Biochemist: The target is a bacteriophage HNH endonuclease, with this sequence: MPRKGTPKKTGPSQETRELVYERDGCRCARCGRHAGNGPMSIQHRRARGMGGTRQPNTNSPSNLILLCGDGVRGCHGHIEQNRAEARKAGYNIPQFVANPETIPVQYWDGRTYLLKDNGGKECLS

The starting design is an antibody Fv, with these heavy and light chains: VH: QVQLVESGGGVVQPGRSLRLSCAASGFTSRPLIMHWVRQAPGKGLEWVAVIFLDGEQKYSVDSVKGRFTISRDNSKNTLFLQMNSLRAEDTAVYYCAKNVPLSNTHLIMDVWGQGTTVTVSS VL: QSVLTQPPSVSAAPGQKVTISCSGSSSIIENNAVSWYQQLPGTAPKLLIYDDNKRPSGIPDRFSGSKSGTSTTLGITGLQTGDEADYYCGTLDDSLRQGVFGGGTKLTVL

Structure prediction before any mutation:
Amino acid sequence: MPRKGTPKKTGPSQETRELVYERDGCRCARCGRHAGNGPMSIQHRRARGMGGTRQPNTNSPSNLILLCGDGVRGCHGHIEQNRAEARKAGYNIPQFVANPETIPVQYWDGRTYLLKDNGGKECLS
Amino acid sequence: QVQLVESGGGVVQPGRSLRLSCAASGFTSRPLIMHWVRQAPGKGLEWVAVIFLDGEQKYSVDSVKGRFTISRDNSKNTLFLQMNSLRAEDTAVYYCAKNVPLSNTHLIMDVWGQGTTVTVSS
Amino acid sequence: QSVLTQPPSVSAAPGQKVTISCSGSSSIIENNAVSWYQQLPGTAPKLLIYDDNKRPSGIPDRFSGSKSGTSTTLGITGLQTGDEADYYCGTLDDSLRQGVFGGGTKLTVL
Repeated sequence: MPRKGTPKKTGPSQETRELVYERDGCRCARCGRHAGNGPMSIQHRRARGMGGTRQPNTNSPSNLILLCGDGVRGCHGHIEQNRAEARKAGYNIPQFVANPETIPVQYWDGRTYLLKDNGGKECLS
Repeated sequence: QVQLVESGGGVVQPGRSLRLSCAASGFTSRPLIMHWVRQAPGKGLEWVAVIFLDGEQKYSVDSVKGRFTISRDNSKNTLFLQMNSLRAEDTAVYYCAKNVPLSNTHLIMDVWGQGTTVTVSS
Repeated sequence: QSVLTQPPSVSAAPGQKVTISCSGSSSIIENNAVSWYQQLPGTAPKLLIYDDNKRPSGIPDRFSGSKSGTSTTLGITGLQTGDEADYYCGTLDDSLRQGVFGGGTKLTVL
């Protein structure tokens, strides 16, 4: 198996970003707005912090959700400013949580899901 | 209809061990996060330990670290607390409790068992 | 501070109102919602208030919760003798990776 020198990256790969978009139907997980109607960004549920990239699952699909806007605007900006709400919905999880697959997320359709490392999601209700 | 039932309490001498069980029934979905909470006679509530759905993420209060181990068997919806090297100060009613399913609700124990009594005395 | 502080007791006459405070460090109160539990004599605790101010189904609206700064408050109006119980606040302490309860407040209805 050939190995090539790849520079270190702190964000999800293009392949992982595509999985997240496909999983979330190109819609904001919080409000359902489609990507064709404005800017979108990918949120880390467990934030990266100073040494956050040491955990192997930081960029796994289970730790990533698609939200409209950016860190200042839209649903993404809203949950950055409203940490208690973000935690209630599962968009933010505590740093000590080792496995994001165990923490449910409420989606715009009113249902709650567990997000999988393979890019799928399991409906809980 | 939903119910948590603790068992395994008893009277033991210091230095001995007990294993507590908590059977969960009537739930439509698996309890995701489960806790043990204890209450010494005449005292307040003390959180003891938590375990997440994967059975691997688990945390406990400092006074029991190295002595108590929380675990779960998801196939039987059963929570356990293995208590080793018991001390007089571990005397308490032990409750199991289920957290609500969302992490943002943090420490919200919406279903509690009736408790099982552990007495550690010479 | 990471410790939750409650008054050890409060009292009031039937029909009156009381408040029970629960205070802690800003890092706990800012990051985590507070829940309240009622423990009637001889019984297991019961969830009374969650997410600082929400009531589970079956809890009457004379029970309320609020948060201001580093303090949260349980309010009880229209006191009844059946409200005589111990009341606990609880939250998650992220830095200790532990749940934490306040010391409890004994409510006496005279």

How does it sit on the target?

Structural biologist: Every structure and effect on binding here is computed by a predictive model, not measured. Numbering runs sequentially along each chain, without an antibody scheme.

Heavy CDR-H2 lies along the target from Phe96 to Ile103, with hydrogen bonds from heavy Gln57 and Tyr59. Heavy Leu32 and Leu102 rest against target Pro104, and heavy Arg30 forms a salt bridge with target Glu122. Light Leu92 and Arg97 meet target Phe96, while light Asn32 and Asp94 engage Arg87 on a target helix.

Biochemist: What does light N31G do?

Structural biologist: It is predicted to be neutral, so the starting design remains our template, the best design so far. Light Asn31, in CDR-L1, only grazes target Arg83 and Arg87, and glycine makes no lasting contact. The asparagine side chain apparently contributes little in this pose.

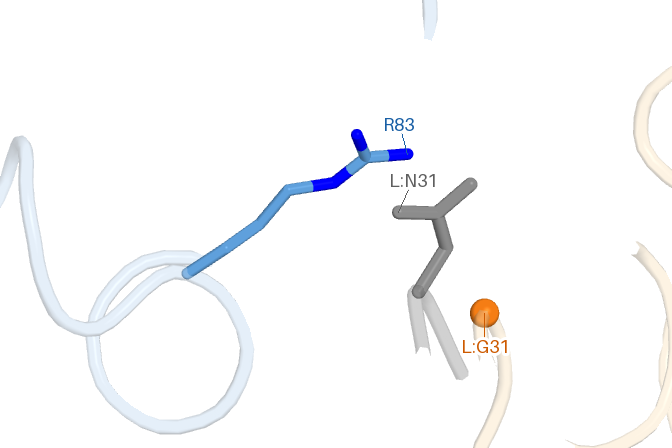
Light N31G beside target Arg83, with the old side chain in gray, the new residue in orange and the target's residues in blue. Dashes in these pictures mark polar contacts in a single prediction; only those that persist from model to model count as bonds in the text.

Biochemist: What about heavy N104Y, in CDR-H3?

Structural biologist: Predicted affinity decreases. The asparagine brushes target Arg87 and Lys88, whereas the tyrosine candidate cannot be placed reliably on the target. A large ring may be hard to accommodate here, but there are no dependable contacts to confirm that.

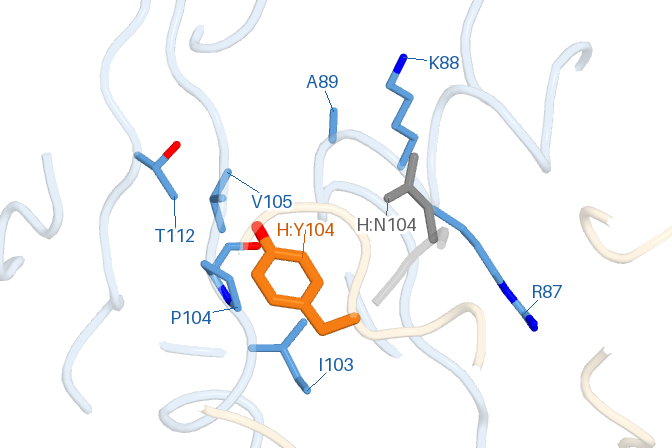
Heavy N104Y laid onto the template's pose, among target Arg87, Lys88, Ala89, Ile103 and Pro104.

Biochemist: And next door, heavy S103E?

Structural biologist: This candidate scores below the template. Heavy Ser103 makes only glancing contact with target Arg87 and Gly90. One might expect glutamate to pair with the arginine, but the modelled pose becomes uncertain and leaves the cause unresolved. A nearby opposite charge does not guarantee a salt bridge.

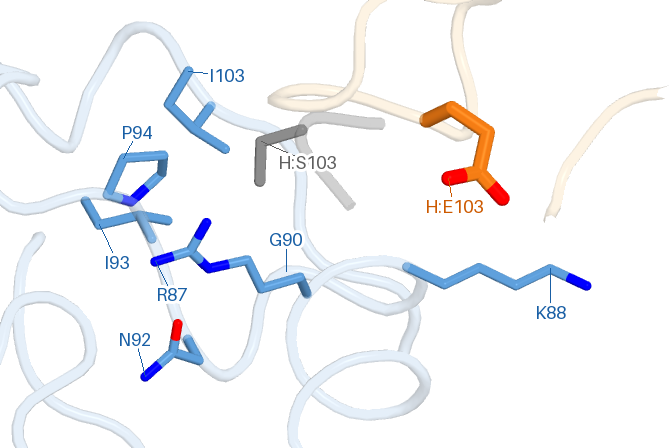
Heavy S103E superimposed on the template's pose, near target Arg87, Lys88, Gly90 and Pro94.

Biochemist: How does light D94Q fare?

Structural biologist: The substitution is predicted to be deleterious. Light Asp94, in CDR-L3, forms a salt bridge with target Arg87, and with glutamine no convincing arrangement of the complex emerges. An amide can hydrogen-bond but has no negative charge, so the charge probably matters here.

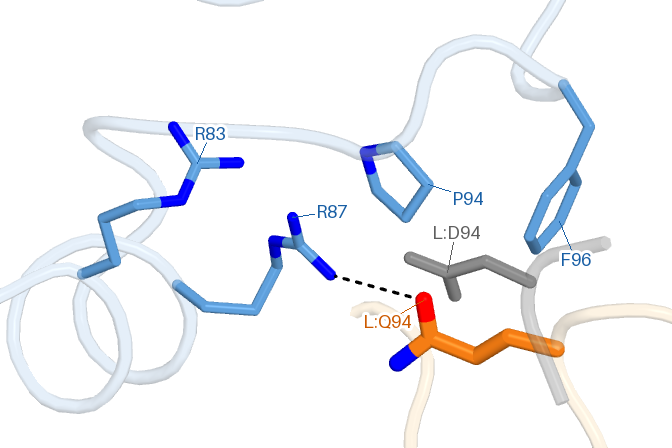
Light D94Q with target Arg83, Arg87, Pro94 and Phe96.

Biochemist: What happens with heavy Y59I?

Structural biologist: Predicted binding is weaker, and the starting design is still the template. Heavy Tyr59 both lies against target Phe96 and hydrogen-bonds to its backbone. The isoleucine candidate has no trustworthy pose. Isoleucine is hydrophobic but lacks the ring, reach and hydroxyl that presumably let tyrosine do both jobs.

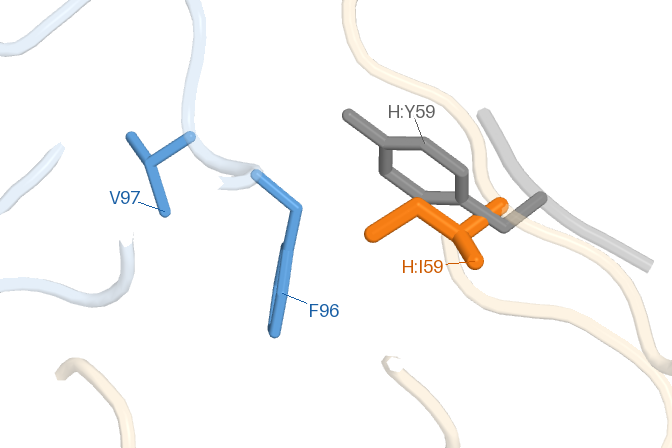
Heavy Y59I beside target Phe96 and Val97.

Biochemist: What about heavy N104P/light R97E together?

Structural biologist: Predicted affinity increases, and this candidate becomes the template. Where heavy Asn104 skimmed target Arg87 and Lys88, the proline settles against target Ile103 and Pro104. Heavy His106 also gains contact with target Lys88. Light Glu97 leans on target Phe96, as the arginine did.

Proline restricts the backbone and offers a compact nonpolar ring, which may suit that hydrophobic stretch of target loop. Since the substitutions arrive together, though, neither can be given the credit alone.

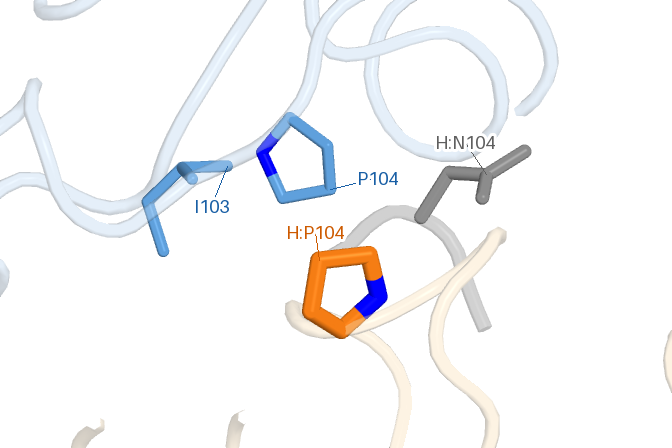
Heavy N104P near target Ile103 and Pro104, with the earlier binder laid onto the new pose.

Biochemist: Returning to light position 31, what does N31Y do?

Structural biologist: Predicted binding is much stronger, so the tyrosine is carried forward. In the template, light Asn31 rests against target Arg83. Tyrosine keeps that contact and adds a hydrogen bond to the same residue. It plausibly suits arginine because it offers both a broad surface and a polar hydroxyl.

CDR-H3 shifts too. Heavy Leu102 reaches target Leu124, and heavy Pro104 picks up target Lys88 and Ala89. Meanwhile heavy Thr105 leaves target Pro94 and Ile103, and heavy His106 leaves target Arg87. The gain may therefore involve more than the new hydrogen bond. The neutral result with glycine tested what asparagine supplied, not what the position could offer.

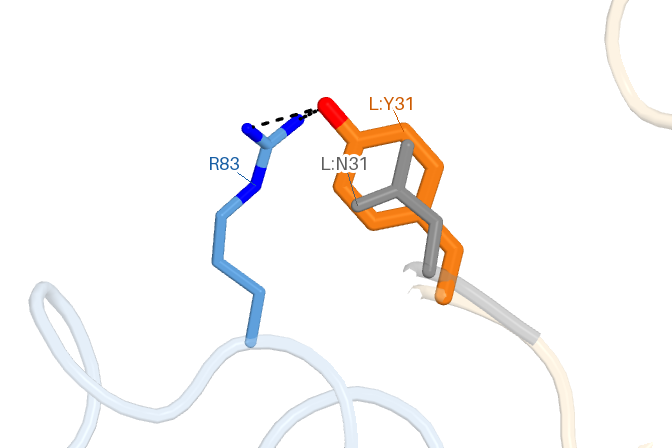
Light N31Y beside target Arg83.

Biochemist: And light D51Q, in CDR-L2?

Structural biologist: It scores far below the template and is dropped. Light Asp51 sits against target Lys88, which glutamine hardly reaches. Light Ala33 loses that lysine as well, heavy Pro104 loses target Gly90, and heavy His106 loses target Pro94. Although the aspartate is not modelled as a salt bridge, its charge may help hold the lysine where the surrounding loops fit together.

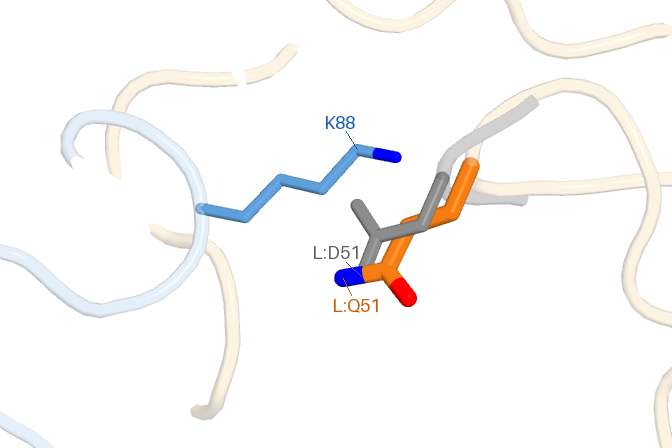
Light D51Q beside target Lys88.

Biochemist: Light Glu97 neighbors target Phe96. How does E97Y do?

Structural biologist: Predicted affinity decreases sharply, so glutamate stays. Glutamate lies against the phenylalanine, but with tyrosine the prediction does not settle on a reliable complex. Aromatic rings can pack well together, yet there may be no room for another here. Without a pose, that remains a guess.

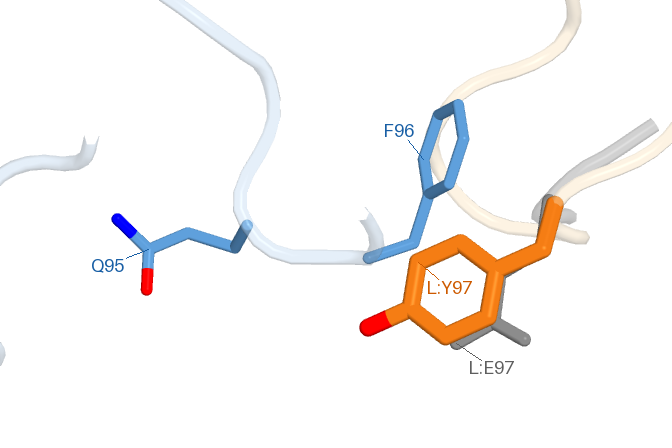
Light E97Y with target Gln95 and Phe96.

Biochemist: What is the effect of heavy P104F?

Structural biologist: It is predicted to be strongly deleterious, and the template keeps its proline. That proline now nestles against target Lys88, Ala89, Gly90, Pro104 and Gln106. Phenylalanine instead meets target Pro94, Val97 and Ile103.

Heavy His106 trades target Pro94 for Lys88, heavy Leu102 loses target Leu124, and light Ala33 loses target Lys88. Light Lys54 also comes close to that lysine, putting like charges together. The ring finds hydrophobic partners, but apparently at the expense of the surrounding fit.

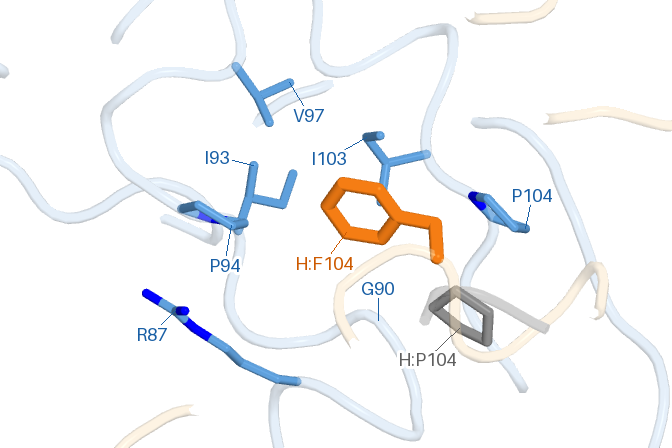
Heavy P104F among target Arg87, Gly90, Pro94, Val97, Ile103 and Pro104.

Biochemist: How about heavy H106L, in the same loop?

Structural biologist: This candidate scores above the template and replaces it. Histidine contacts target Pro94 and Ile103, while leucine contacts target Pro94 and Phe96. These partners are all nonpolar, so leucine probably suits them better than a polar imidazole does. It also joins heavy Tyr59, light Leu92 and light Glu97 around target Phe96.

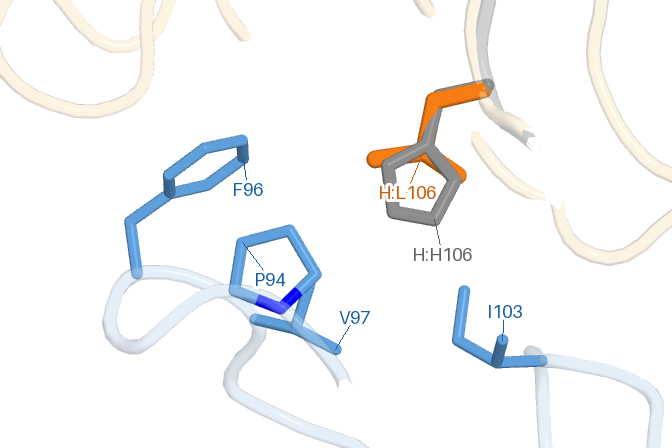
Heavy H106L with target Pro94, Phe96, Val97 and Ile103.

Biochemist: What does light E97S do on this template?

Structural biologist: Predicted affinity is essentially unchanged, and the template retains glutamate. Serine still touches target Phe96, although heavy Leu102 loses contact with target Thr112. Neither negative charge nor a long side chain seems necessary at light position 97, which fits the idea that tyrosine's difficulty is bulk.

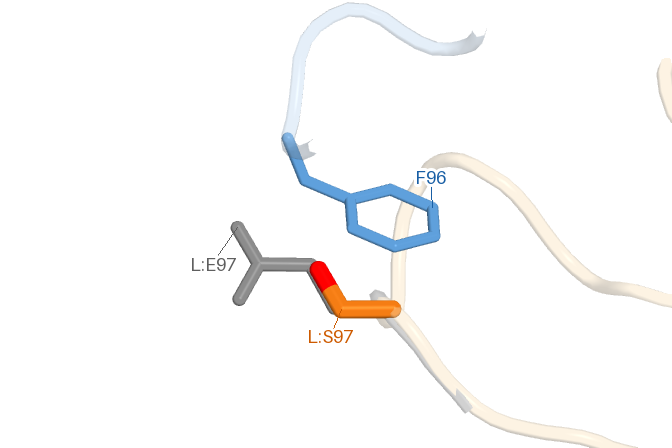
Light E97S beside target Phe96.

Biochemist: And heavy D54E, in CDR-H2?

Structural biologist: Predicted binding is weaker, so aspartate stays. Heavy Asp54 hydrogen-bonds to target Asn99 and fits against target Thr102, whereas glutamate keeps only the hydrogen bond. Heavy Tyr59 gains a hydrogen bond to the backbone of target Ala98, but the salt bridge from heavy Arg30 to target Glu122 disappears. Heavy Leu32 also parts from target Pro104, and heavy Leu102 from target Thr112. With the charge unchanged, the likely cause is the extra methylene nudging the heavy chain out of place.

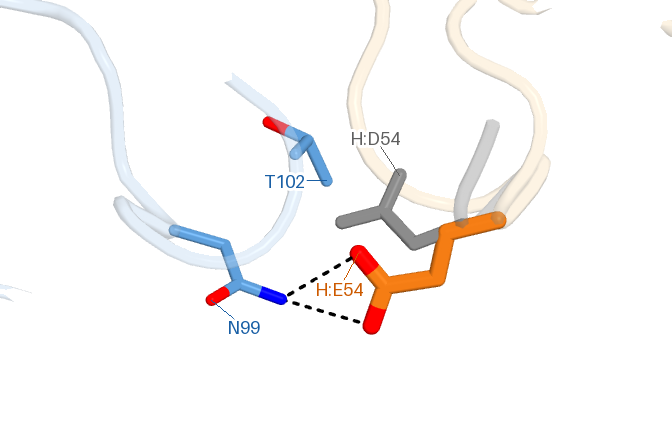
Heavy D54E with target Asn99 and Thr102.

Biochemist: How does heavy P104F behave with heavy Leu106 present?

Structural biologist: It scores far below the template here too. The proline's contacts with target Lys88, Ala89, Gly90, Pro104 and Gln106 shrink to Lys88 alone. Phenylalanine sits differently in the two backgrounds, yet neither placement reproduces the proline's fit. Together with the tyrosine result, this suggests that the site disfavors large aromatic side chains.

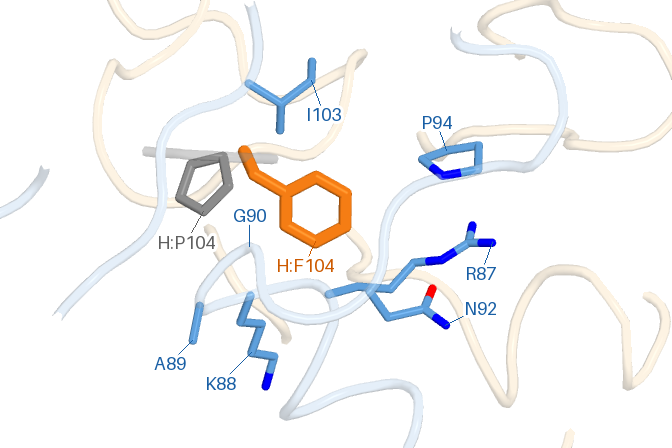
Heavy P104F in the heavy Leu106 background, near target Arg87, Lys88, Ala89 and Gly90.

Biochemist: Which design ranks highest overall?

Structural biologist: The one with heavy N104P/H106L and light N31Y/R97E. It scores far above the starting design, and its interface is predicted with confidence. Its sequences are: VH: QVQLVESGGGVVQPGRSLRLSCAASGFTSRPLIMHWVRQAPGKGLEWVAVIFLDGEQKYSVDSVKGRFTISRDNSKNTLFLQMNSLRAEDTAVYYCAKNVPLSPTLLIMDVWGQGTTVTVSS VL: QSVLTQPPSVSAAPGQKVTISCSGSSSIIEYNAVSWYQQLPGTAPKLLIYDDNKRPSGIPDRFSGSKSGTSTTLGITGLQTGDEADYYCGTLDDSLEQGVFGGGTKLTVL

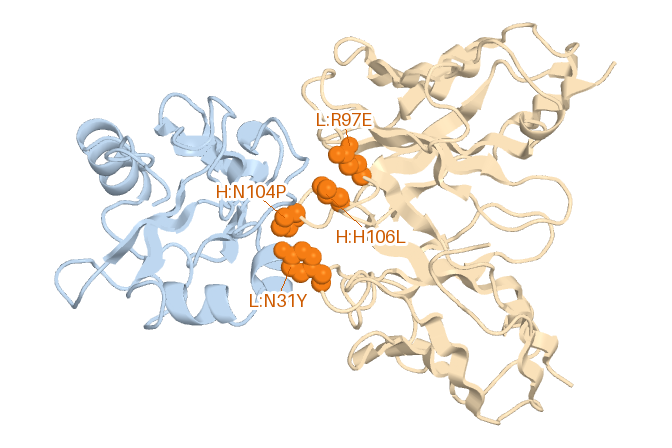
The whole final complex, with the target in pale blue, the binder in pale orange and side chains that differ from the start as orange spheres.

Biochemist: So what does this target want from a binder?

Structural biologist: Along the target's basic helix, the predictions favor polar and acidic partners from the light chain: Tyr31 for target Arg83, Asn32 and Asp94 for target Arg87, and Asp51 with the salt-bridging Asp52 for target Lys88.

Around target Pro94 and Phe96, they favor nonpolar packing from heavy Leu106, alongside heavy Tyr59 with its ring and backbone hydrogen bond. Light position 97 accepts glutamate or serine. At heavy position 104, a compact proline fits best among the residues tried, and a short acid at heavy position 54 suits target Asn99 and Thr102. Heavy Arg30, Leu32, Phe52, Gln57 and Leu102 also carry the modelled interface, though like light Asn32, Asp52 and Leu92 they are untested by substitution.

The predictions argue against replacing light Asp51 or Asp94 with a neutral amide, lengthening heavy Asp54, exchanging heavy Tyr59 for isoleucine, or placing a large aromatic ring at heavy position 104 or light position 97.